Substitutions in a nanobody against a Succinimonas fatty acid degradation enzyme

Target, a fatty acid degradation enzyme from Succinimonas (possibly one domain of it): MKKFPDILKTVKSSRELKLILNIGKDLAWFEGHFPEMAILPGMVAVFWTEEYLRIYFAPNAAIKSVDNVRFMHPIFPDSVVELDIAISPETKTLHFKFCDPDSPDIWIYSSGVLRVV

Starting nanobody, numbered sequentially along the chain: QVQLQESGGGLEQAGDSLRLSCAASGLTLSTYYVGWFRQAPGKEREFVAYISMKGDVTYYTNSVKGRFTISRDNAKNTVYLQMNSLKPEDTAVYYCAREVYVPDDGGYRLSFYWGQGTQVTVSS

Backbone model:
Amino acid sequence: MKKFPDILKTVKSSRELKLILNIGKDLAWFEGHFPEMAILPGMVAVFWTEEYLRIYFAPNAAIKSVDNVRFMHPIFPDSVVELDIAISPETKTLHFKFCDPDSPDIWIYSSGVLRVV
Amino acid sequence: QVQLQESGGGLEQAGDSLRLSCAASGLTLSTYYVGWFRQAPGKEREFVAYISMKGDVTYYTNSVKGRFTISRDNAKNTVYLQMNSLKPEDTAVYYCAREVYVPDDGGYRLSFYWGQGTQVTVSS
């Protein structure tokens, strides 16, 4: 059962991560069919961000709160999406942005500022 | 009237098991992703477990993986949290919740519709 997208490209520095993701229709989070339209659930953005925080920066880290998450556009199956993550260890915060890789400052799917432990 | 009602909390010993239930009235839970969250005294509410509409996909916070199991029975309009191998640090009020998207200046902010909570206390 597939829970994470395919990573097409990774660009990482000490505090920033940029991933190009293939959001395949085979992801279990779409559950095949919705009555009207398959859309990635909002908490899945948080779950993916947490997993990549652990893989790329801090293996024992976890997202502490989800109060600061916004959605501007739905993510559909078979999309290619950019995920930008910036960590601030001094304030124990993480910024994330899911966006269009061709227009990363214009077409934003979701973003948030999360507290981490 | 829409309500989420948690039940099954109690006082347990370390190593014990406990099963929480979240029953809904006024809404059909099978059309929502549902989560369990918990809040210990003096701490923020934290995520515990999450389940897809059909119940075939789950996600857990690391501290409960292998010990807790979220499940659902859509025919009974109920979501469960089976808690095995309880530890004192599991002591908290446990809430079930579904996602709510609140309109917010050109988009939506993620929020939750919360149940009333059920207390779980685990003594050493």

All structures and binding outcomes described here were computed, and none was measured.

1. The first variant carried E99Q, in CDR3. The nanobody's Glu99 packed against the target's Met43 and hydrogen-bonded to its backbone. As a result of the substitution, predicted affinity decreased, and the starting design remained the template. Gln99 yielded no reliable model of the complex. Glutamine is similar in size but neutral, so the charged carboxylate was probably the better hydrogen-bond acceptor here.

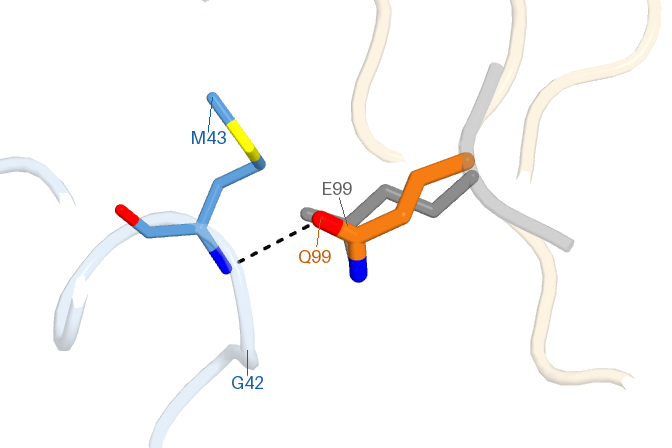
E99Q, with the old side chain in gray, the new one in orange and the target's Gly42 and Met43 in blue. Each close-up shows one of several predicted models, with close polar atoms joined by dashes; the description keeps to bonds found in a majority of the models.

2. M53W replaced a CDR2 methionine that lay against the target's Phe34. The binder bearing it was predicted to underperform the template by a wide margin. It could not be placed on the target with confidence, perhaps because the rigid indole was too bulky for a space that suited a flexible chain.

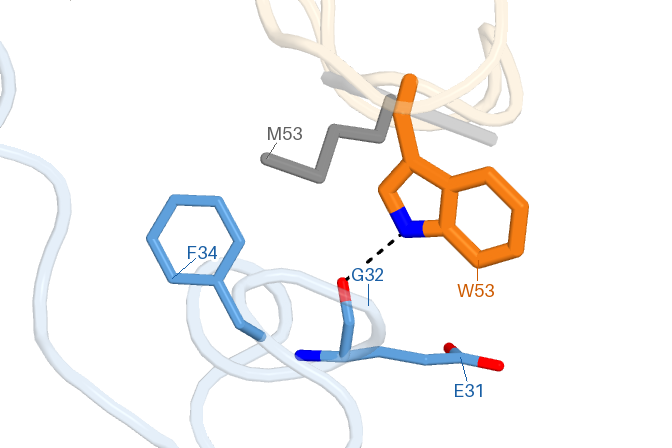
M53W beside the target's Glu31, Gly32 and Phe34.

3. D104P altered a CDR3 aspartate that held the target's Arg70 through a salt bridge and a backbone hydrogen bond. The computed outcome for target engagement was a loss. Pro104 made no lasting contact. The binder's Glu99 gained a bond to the target's Gly42, but Asp105 released Arg70 and Leu110 released Val69. Proline lacks both a charge and a backbone NH, and it probably also distorted the loop along this target strand.

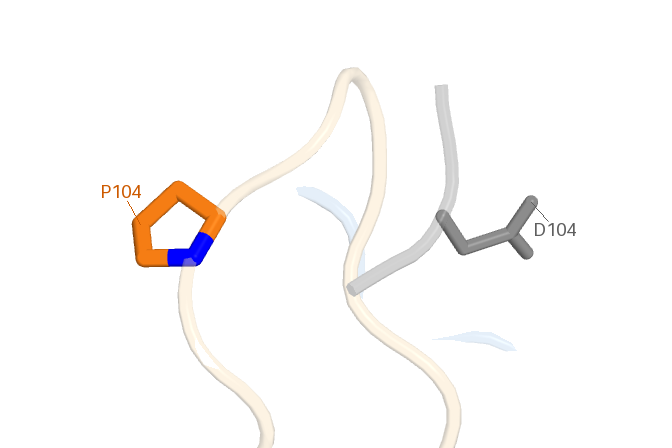
D104P, with the old binder laid onto the new pose and no target residue near enough to draw.

4. E99M exchanged the glutamate at the target's Met43 for a nonpolar residue. In the model, this variant seemed a much weaker binder. No trustworthy pose emerged. Together with E99Q, this suggested that the position needed a strong acceptor for the target's backbone, and that packing alone was insufficient.

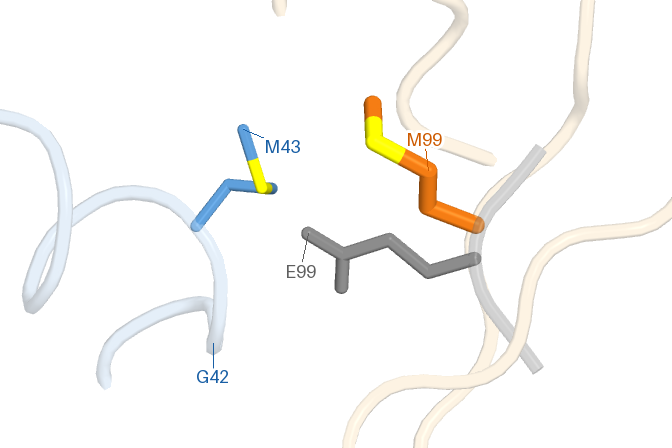
E99M laid onto the earlier design's pose, with the target's Gly42 and Met43.

5. Y50V shortened a CDR2 tyrosine that rested on the target's helical residues Met43 and Phe47. The complex was predicted to bind far less tightly than the template's. Its arrangement was uncertain, but valine was probably too short to cover this hydrophobic patch.

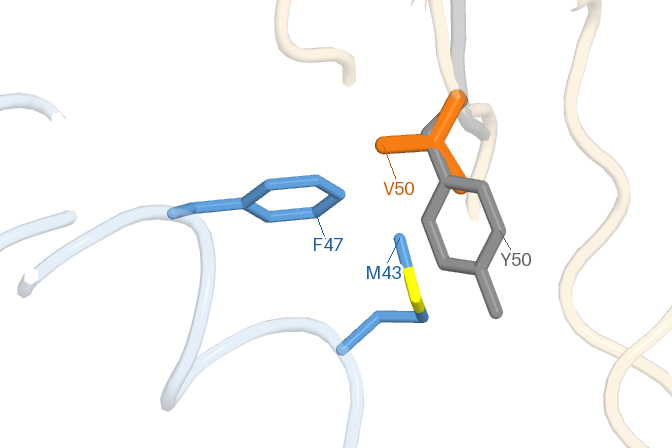
Y50V with the target's Met43 and Phe47.

6. Y50L put a longer aliphatic residue in place of the same tyrosine. Predicted affinity fell sharply. Again the binder found no dependable pose. Since neither valine nor leucine sufficed, the target's Met43 and Phe47 apparently favored the reach and flat face of an aromatic ring.

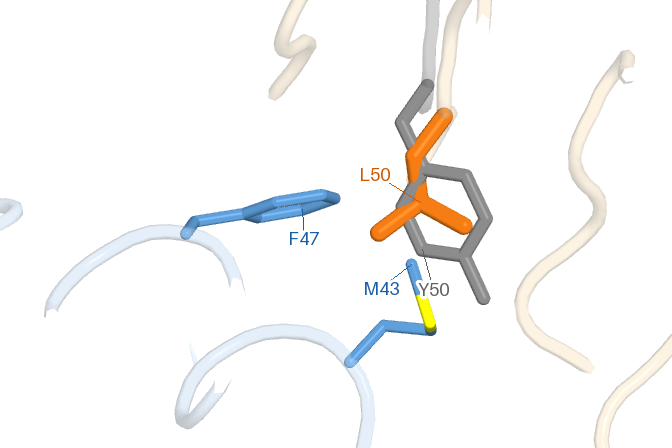
Y50L with the target's Met43 and Phe47.

7. D104E added one methylene to the acid paired with the target's Arg70. This binder was predicted to perform about like the template, which was retained. Glu104 kept the salt bridge, though not the backbone hydrogen bond. The charge therefore seemed more important than exact side-chain length.

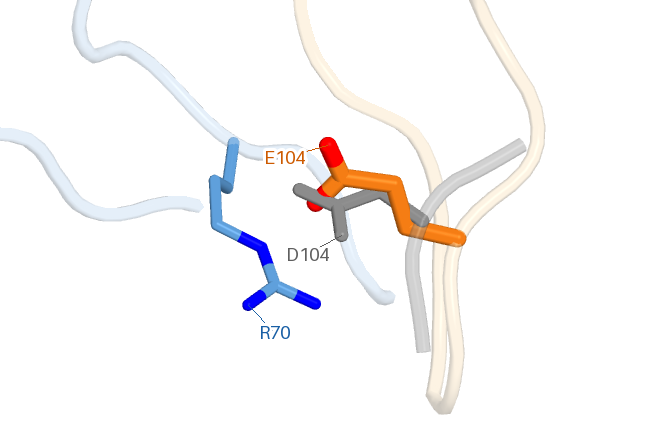
D104E with the target's Arg70.

8. M53K gave a positive charge to the CDR2 position that had touched the target's Phe34. The predicted outcome was improved engagement, and this variant became the template. Lys53 packed against the target's Glu31 and hydrogen-bonded to it through the binder's backbone. No salt bridge appeared, but a flexible cation plausibly helped CDR2 settle beside this acidic loop residue.

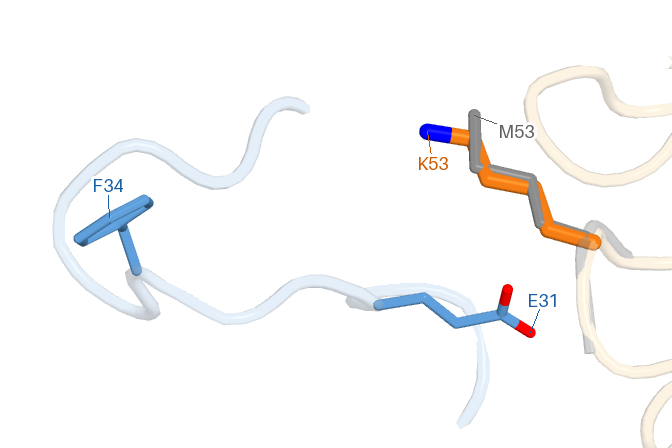
M53K with the target's Glu31 and Phe34.

9. D56S replaced a CDR2 aspartate that touched the target's Met1 and sat close to the like charge of Glu31. The modelled variant appeared to be a stronger binder and became the template, now M53K+D56S. Ser56 hydrogen-bonded to Glu31, and the binder's Ser52 and Lys54 made new contacts with that residue, while Asn62 left the target's Arg54. The likely benefit was the exchange of a repulsion for a hydrogen bond.

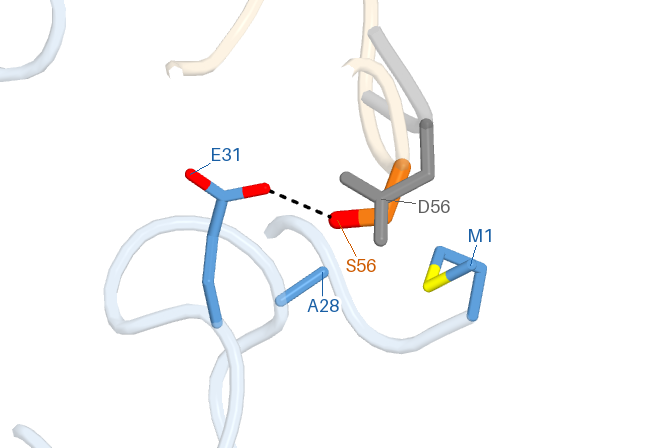
D56S with the target's Met1, Ala28 and Glu31.

10. Y101I changed a CDR3 tyrosine that bonded to the backbone of the target's Gly42 and packed against Phe71. The resulting complex was computed to bind less tightly than the template's. Ile101 had no persistent target contact, and among other shifts, the binder's Tyr108 came to pack on Phe71. Without a ring or hydroxyl, isoleucine evidently could do neither of the tyrosine's jobs.

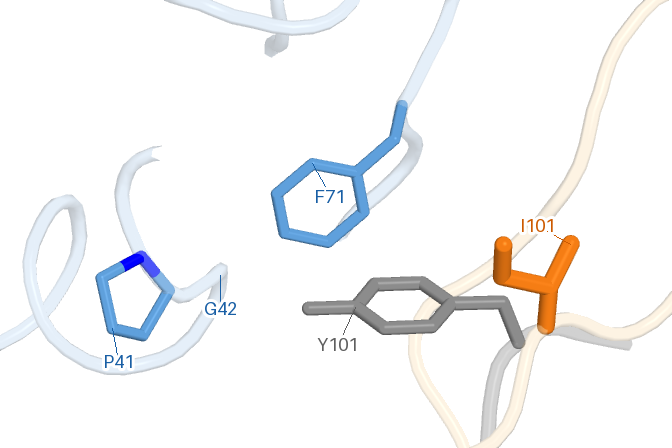
Y101I with the target's Pro41, Gly42 and Phe71.

11. V57I enlarged a CDR2 valine that lay against the target's Lys3, Ala28 and Trp29. With this substitution, expected affinity decreased. Ile57 touched the same three residues, but the binder's Tyr50 lost its packing on Trp29. The extra carbon may have held the neighboring residues away from the target.

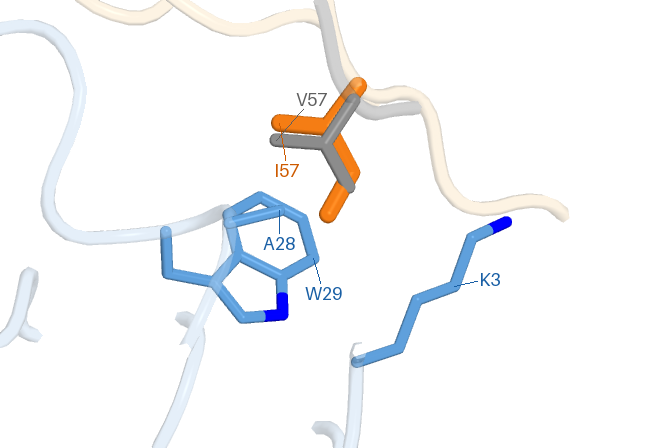
V57I with the target's Lys3, Ala28 and Trp29.

12. L110V shortened a CDR3 leucine that packed against the target's Met43, Val69 and Phe71 and paired with Val69 backbone to backbone. This binder underperformed the template in the prediction. Val110 retained only Phe71. Nearby, the binder's Glu99 lost its packing on Met43, and Tyr101 gave up its bond to Gly42 while gaining contact with the target's Ile39. Leucine's reach apparently helped seat much of CDR3.

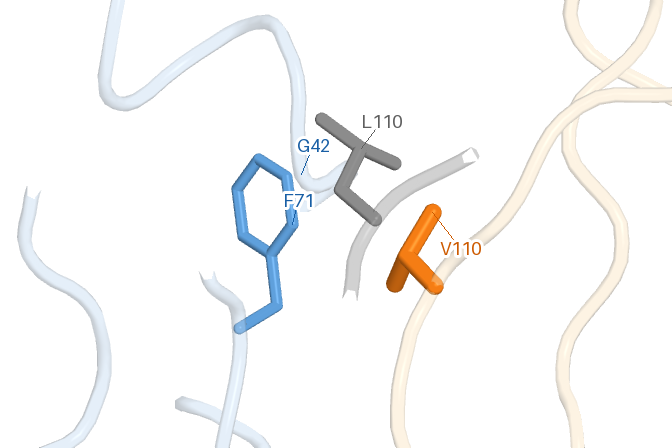
L110V, with the old binder laid onto the new pose, beside the target's Gly42 and Phe71.

13. V57A trimmed the valine facing the target's Lys3, Ala28 and Trp29. The computed outcome was an improvement, and M53K+D56S+V57A became the template. Ala57 kept Ala28 and Trp29 but no longer touched Lys3. The binder's Ser52 now packed on Trp29, and Gly55 and Ser56 added contacts with the target's Glu31, although Lys54 lost a bond to its backbone. Read with V57I, this suggested that a smaller side chain let CDR2 fit more closely.

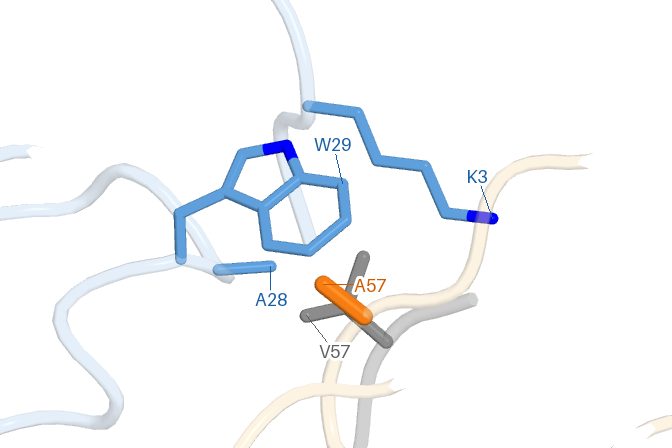
V57A with the target's Lys3, Ala28 and Trp29.

14. K53A truncated the lysine whose backbone bonded to the target's Glu31. The modelled variant seemed a weaker binder than the template. Ala53 only grazed Glu31 and Gly32. The binder's Tyr33 and Tyr101 gained contacts, but Tyr50 and Ser52 came off the target's Trp29, and Ser52 also lost its packing on Glu31. Although the lysine had bonded through its backbone, its length or charge apparently helped position the loop.

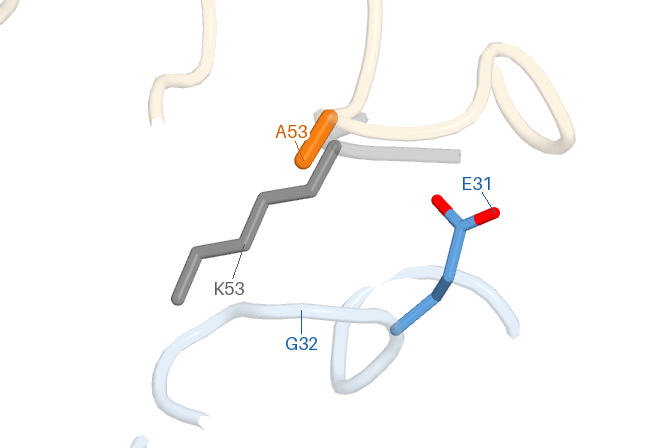
K53A with the target's Glu31 and Gly32.

15. D104W placed an aromatic residue where the aspartate formed its salt bridge with the target's Arg70. The complex was predicted to bind less tightly than the template's. Trp104 packed against the arginine but made neither of the polar interactions. Of the residues tried here, only the two acids maintained predicted binding, which pointed to charge pairing as the requirement.

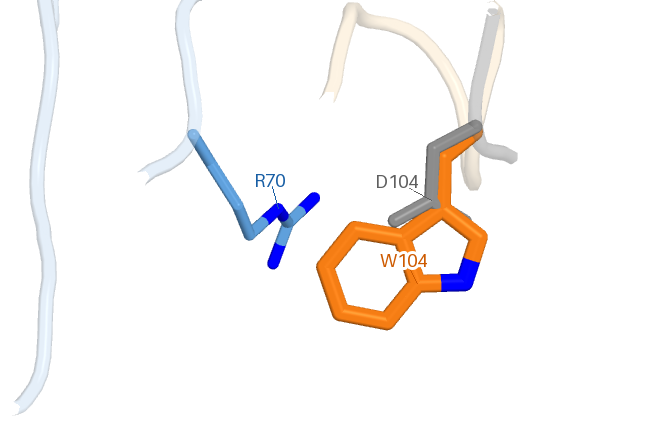
D104W with the target's Arg70.

16. Y33W enlarged a CDR1 tyrosine that packed against the target's Trp29 and Pro41 and hydrogen-bonded to the Trp29 backbone. Predicted affinity dropped greatly. Trp33 kept both packing contacts but lost the hydrogen bond, and the binder's Tyr50 and Ser52 also lost touch with Trp29. The missing hydroxyl and the wider ring probably both contributed.

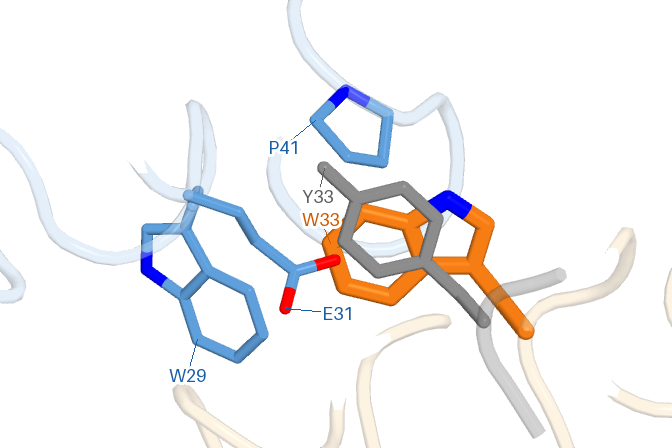
Y33W with the target's Trp29, Glu31 and Pro41.

The best design overall was M53K+D56S+V57A, with all three substitutions in CDR2. It had a confidently modelled interface and was predicted to bind far better than the starting nanobody.

Final sequence: QVQLQESGGGLEQAGDSLRLSCAASGLTLSTYYVGWFRQAPGKEREFVAYISKKGSATYYTNSVKGRFTISRDNAKNTVYLQMNSLKPEDTAVYYCAREVYVPDDGGYRLSFYWGQGTQVTVSS

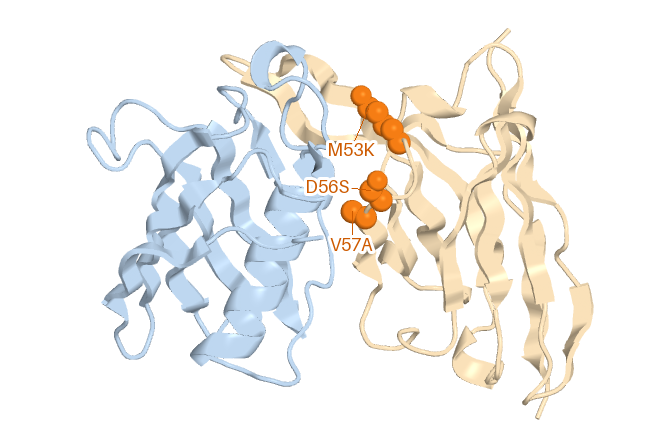
The whole final complex, with the target in pale blue, the binder in pale orange and the side chains that differ from the start as orange spheres.

Around the target's Glu31, the predictions favored a close-fitting CDR2 rich in hydrogen-bond donors: flexible, positive lysine at binder position 53, small, neutral serine at 56, and alanine at 57 against Ala28 and Trp29. They disfavored an acid at 56, added bulk at 57, and tryptophan or alanine at 53.

On the target's hydrophobic surface of Trp29, Met43, Phe47 and Phe71, they favored the binder's Tyr33, Tyr50, Tyr101 and Leu110. Exposed target backbone also called for polar partners, with Tyr33 bonding to Trp29, Tyr101 to Gly42, and Glu99 to Gly42 and Met43. The target's Arg70 was best met by an acid at 104, either aspartate or glutamate. The changes to avoid, by these predictions, were removing the charge at 99 or 104, replacing the ring at 50 or 101 with an aliphatic chain, shortening 110 and enlarging 33.